Client: The target is the cell division protein FtsE from Lactobacillales: MIDVRKVSKIYKGNIQALKNINFSIEQGEFVYVIGASGAGKSTLLKLLYREEEQTSGSIKMGNTFVDRINHKQLYLLRRQLGVVMQKDLFLSQRSVFENVAVCVEAVSGANDSEVTVRTKDALDVAGILNKSGRKVNELSIGQQKRVAIARAIVNHPSIVIADEPTANLDSKAALEIMKLFFKINSMGTTVIMATHDSTMVNTVRERVLELRHGVLIRDEQDGGYTRYPDNKDVYIW

The starting minibinder is: MRDQFETIEEFAEFALDEIDEMGESADSRRSFVREMKEMVEKALAERDDDALEFAFSYFQEILLNLKEPER

Consultant: Every structure and every effect on binding here is a computed prediction, not a measurement.

Client: The first step is E18Q+L63Y. Binder E18 grazes target H71, and L63 rests against target R78. Tell me plainly whether the pair helps or harms binding.

Consultant: It is predicted to harm it, so the start remains the incumbent. The variant has no reliable modelled placement, leaving no contacts to explain the loss, and neither substitution can be blamed alone.

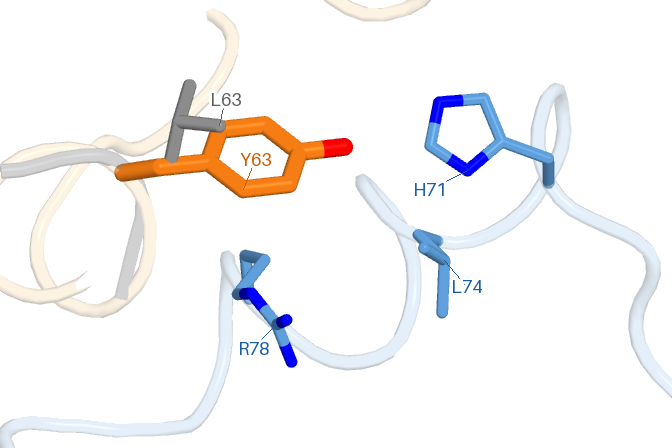
L63Y beside target H71, L74 and R78, with the old side chain gray, the new one orange and target residues blue. Throughout, dashed lines are the polar contacts of just the one model drawn; the text goes by what most predictions agree on, which may be fewer bonds.

Client: Binder E61 touches target L89 and forms a salt bridge with R151, but lies near the negatively charged D88. Is E61Q an upgrade?

Consultant: Yes, a predicted upgrade, and it becomes the incumbent. Q61 contacts target M85, D88 and L89 and hydrogen-bonds to the backbone of K87 and L89. The neutral amide probably relieves repulsion from D88 while supplying a donor that glutamate lacks.

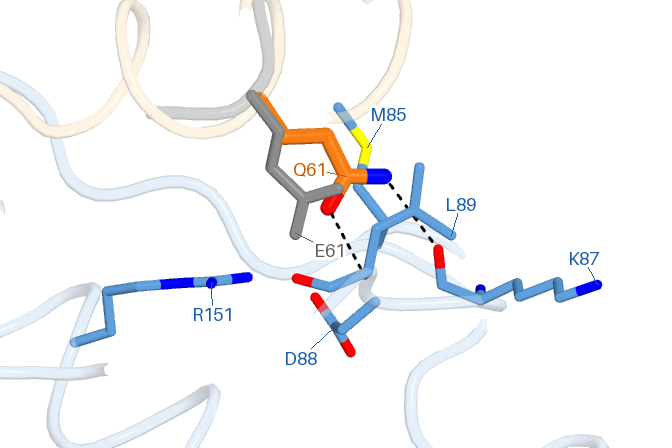
E61Q among target M85, K87, D88, L89 and R151.

Client: D27, in a binder loop, has no consistent target contact. Would D27L outcompete the incumbent?

Consultant: Plausibly not; they look evenly matched in the prediction, so D27 stays. L27 makes a backbone hydrogen bond with target S108, and binder R29 reaches target E105 and A106, without evident benefit.

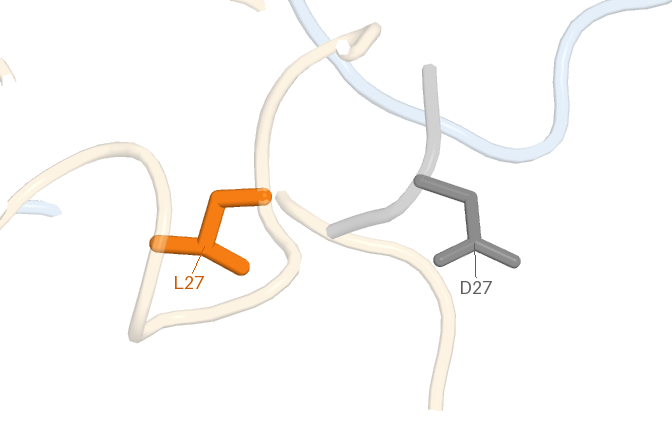
D27L, with the old binder overlaid on the new pose and no target residue near enough to draw.

Client: Q61I replaces the amide that bonds to the backbone of target K87 and L89. Does it help or harm?

Consultant: It harms predicted binding, and Q61 stays. Isoleucine still touches target M85 and L89, but its side chain cannot hydrogen-bond. That suggests glutamine offers more than the absence of charge.

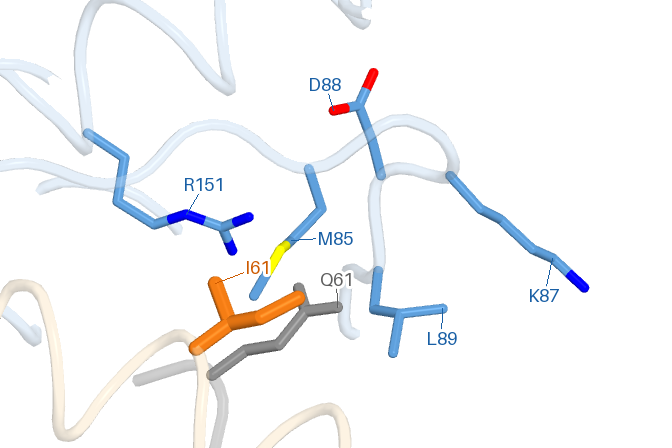
Q61I among target M85, K87, D88, L89 and R151.

Client: N65, in the binder's third helix, hydrogen-bonds to the backbone of target V83 and, through its own backbone, to N155. Is N65Q an upgrade?

Consultant: No, a predicted downgrade, so N65 stays. Q65 keeps both bonds and adds contact with target C103 and A152, so the contacts don't explain it. Perhaps the longer side chain reaches V83 only with strain.

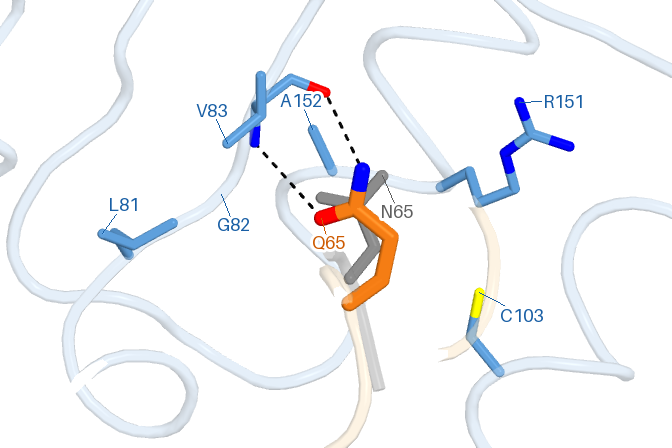
N65Q near target V83, C103, R151 and A152.

Client: Binder loop residue L66 lies against target C103 and A106. Would L66V outcompete the incumbent?

Consultant: Probably not; the computed result is about even, and L66 stays. The shorter valine keeps A106 and loses C103, suggesting that this particular contact is dispensable.

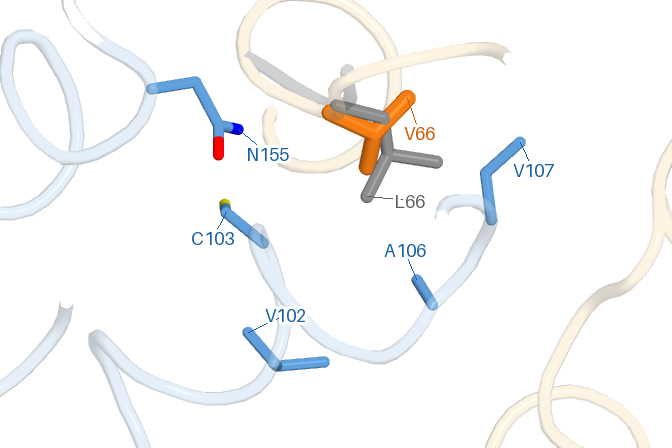
L66V near target C103, A106 and V107.

Client: Binder A26, ending the first helix, has no regular partner, while loop residue E68 touches target Y75. Does A26Y+E68P help or harm?

Consultant: It helps in the prediction, and both are carried forward. Y26 and P68 each meet target Y75, while binder D27 and R29 gain hydrogen bonds to target S108 and E105. Both rings may suit the tyrosine's flat face, and proline may stiffen the loop, but the credit can't be divided.

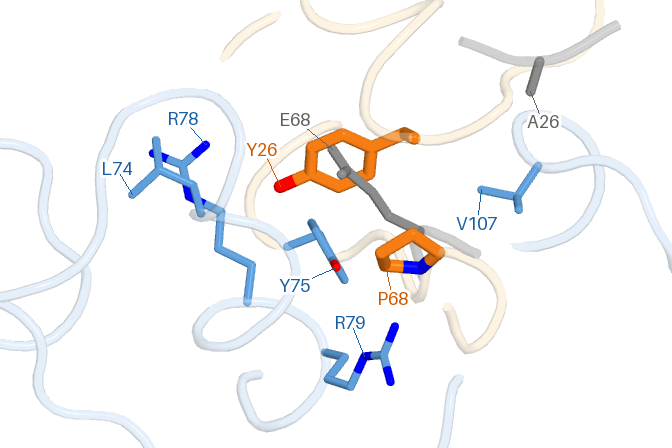
A26Y+E68P around target Y75, R78, R79 and V107.

Client: Binder D27 now hydrogen-bonds to target S108 through both backbone and side chain. Is D27L an upgrade in this setting?

Consultant: No, it's modelled as a sideways move, and D27 stays. L27 trades those bonds for contact with target A106. Other contacts shift too, so gains and losses may cancel.

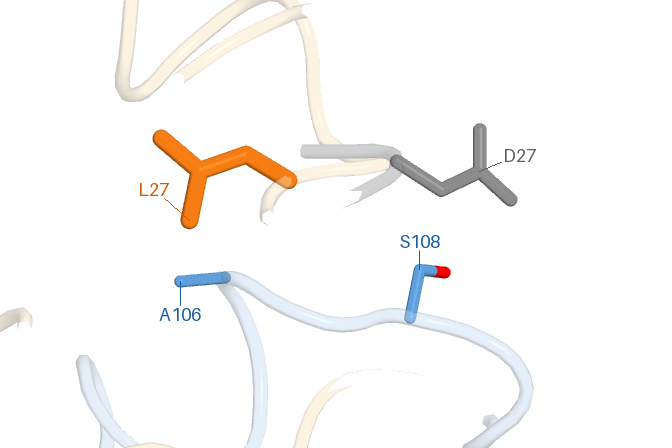
D27L beside target A106 and S108.

Client: In the binder's third helix, F54 touches target L89 and L91, and L64 touches target Y49 and V83. Would F54L+L64K outcompete the incumbent?

Consultant: No, it is expected to lose by a wide margin, and is dropped. The binder shifts, with L54 against target K87 and L89, and K64 against R78. Moving from nonpolar packing to a lysine beside arginine is plausibly costly, though losing the phenyl ring may also matter.

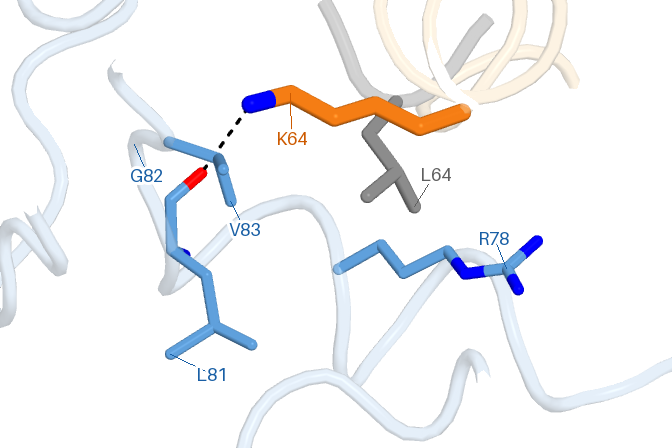
L64K near target R78, L81, G82 and V83, with the old binder overlaid on the new pose.

Client: Binder loop residue S28 only brushes target A106 and V107. Tell me plainly whether S28L helps or harms.

Consultant: It helps predicted binding greatly, giving a new incumbent. Yet L28 merely skims target A106, V107 and S108. Elsewhere, binder E18 replaces E21 as the hydrogen-bond partner of target H71, and E21 meets target K72. These contacts hardly explain so large a gain; leucine may settle the loop's shape.

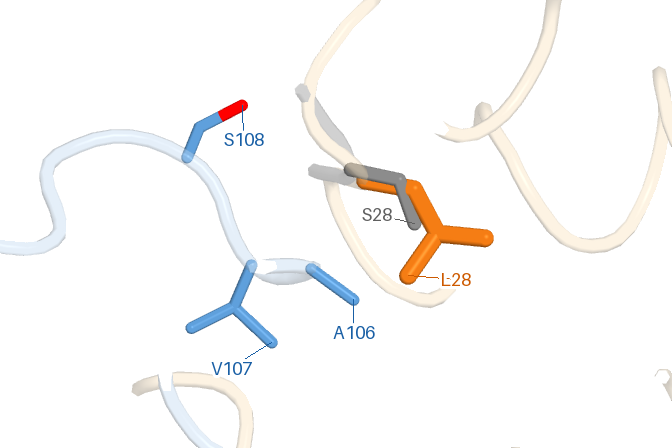
S28L beside target A106, V107 and S108.

Client: Binder F54 sits against target L89 and L91, and loop residue K67 against target R79 and N155. Is F54I+K67Y an upgrade?

Consultant: No, a predicted sideways move, and neither is kept. I54 scarcely reaches L89, while Y67 retains both neighbours and adds a hydrogen bond to R79. A loss may offset a gain, or both may matter little.

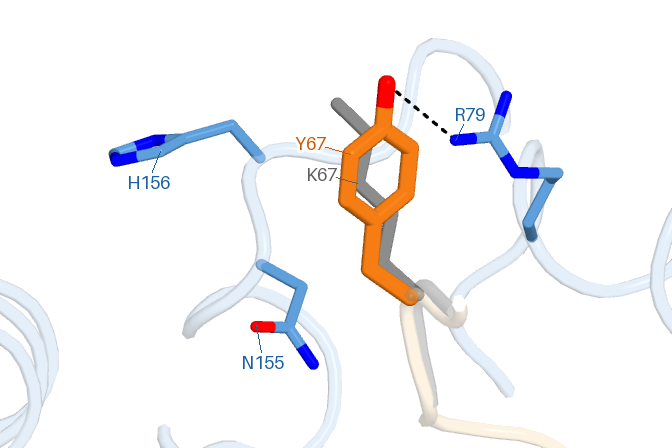
K67Y near target R79, N155 and H156.

Client: Binder loop residue P69 lightly contacts target Y75 and R79. Would P69I outcompete the incumbent?

Consultant: Plausibly not; they are modelled as evenly matched, so P69 stays. I69 only grazes those residues and target S108, so the position is probably peripheral.

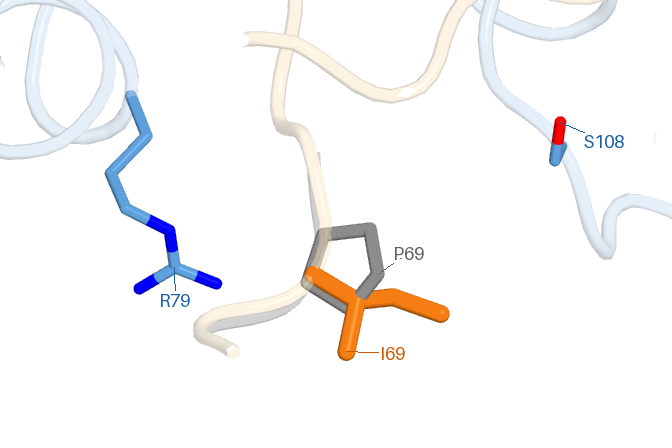
P69I near target R79 and S108.

Client: In the binder's third helix, I62 meets target C103 and R151, and L64 meets target Y49, R78 and V83. Does I62W+L64W help or harm?

Consultant: It harms predicted binding severely, and the incumbent stands. W62 meets target V102 and A106 instead, W64 adds M85, and binder Q61 loses a hydrogen bond it had been making to target R151. The bulky rings probably disturb a close fit, though either could be responsible.

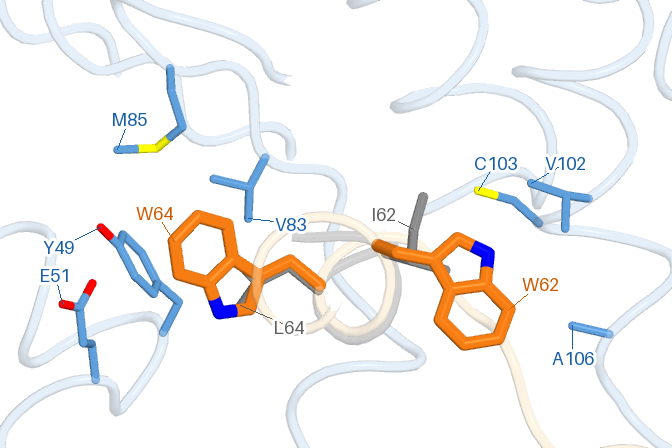
I62W+L64W among target Y49, V83, M85, V102, C103 and A106.

Client: Binder D27 still bonds to target S108 through backbone and side chain. Is D27S an upgrade?

Consultant: No, it's computed to be about level, so D27 stays. Serine keeps the backbone bonds and loses the side-chain one, which apparently contributes little.

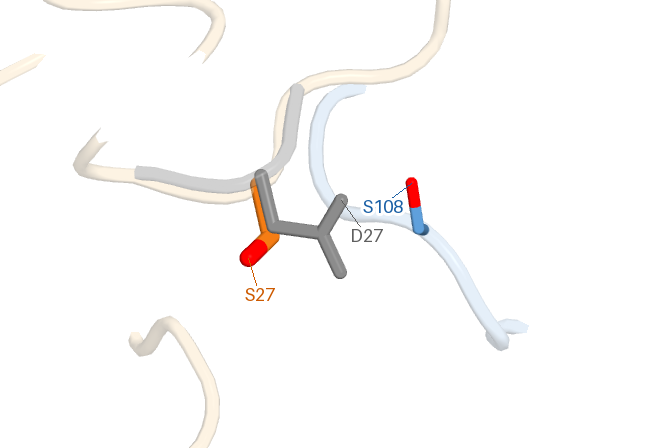
D27S beside target S108.

Client: Binder L28 has only glancing contact with target A106, V107 and S108. Would L28Y outcompete the incumbent?

Consultant: No, it is predicted to lose heavily, so L28 stays. Y28 rests against V107, while binder E18 and E21 lose their respective contacts with target H71 and K72. Since leucine beats both serine and tyrosine, a medium-sized nonpolar side chain may best position this loop and the adjoining helix.

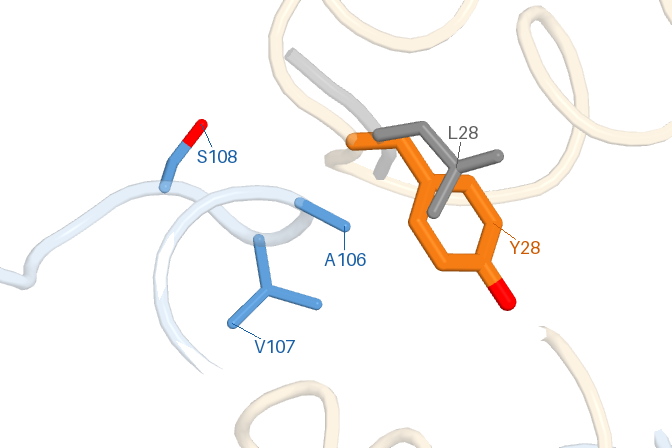
L28Y beside target A106, V107 and S108.

Client: Which design ranks best overall?

Consultant: The one carrying A26Y+S28L+E61Q+E68P, predicted to bind far better than the start, with a confidently modelled interface: MRDQFETIEEFAEFALDEIDEMGESYDLRRSFVREMKEMVEKALAERDDDALEFAFSYFQQILLNLKPPER

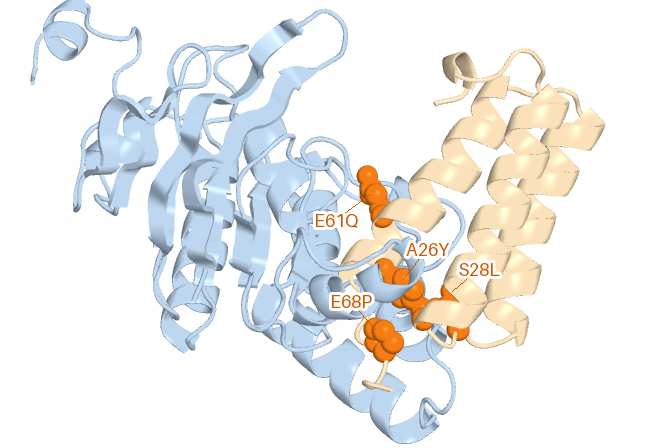
The whole final complex, with the target pale blue, the binder pale orange and the side chains that differ from the start as orange spheres.

Client: So what does this target want from a binder?

Consultant: The predictions favor a closely fitting, largely nonpolar third helix: F54 and Y58 against the target's L89 to L91 loop, I62 against target C103 and R151, and L64 against target Y49 and V83. Among these sit two amides that bond to the target's backbone. Glutamine is favored over glutamate or isoleucine at binder position 61, and asparagine over glutamine at 65.

Around that core, they favor leucine at binder position 28 and the Y26 and P68 pair against target Y75. Binder F32 and M39 add nonpolar contact, and E35 and E70 form salt bridges with target R94 and R79, though these, like Y58, are never varied. Binder positions 27, 66 and 69 tolerate the substitutions tried, without gain.

The predictions argue against an acidic side chain beside target D88, tyrosine at binder position 28, and the pairs I62W+L64W, F54L+L64K and E18Q+L63Y. Suitable size and chemistry appear to count for more than added contacts.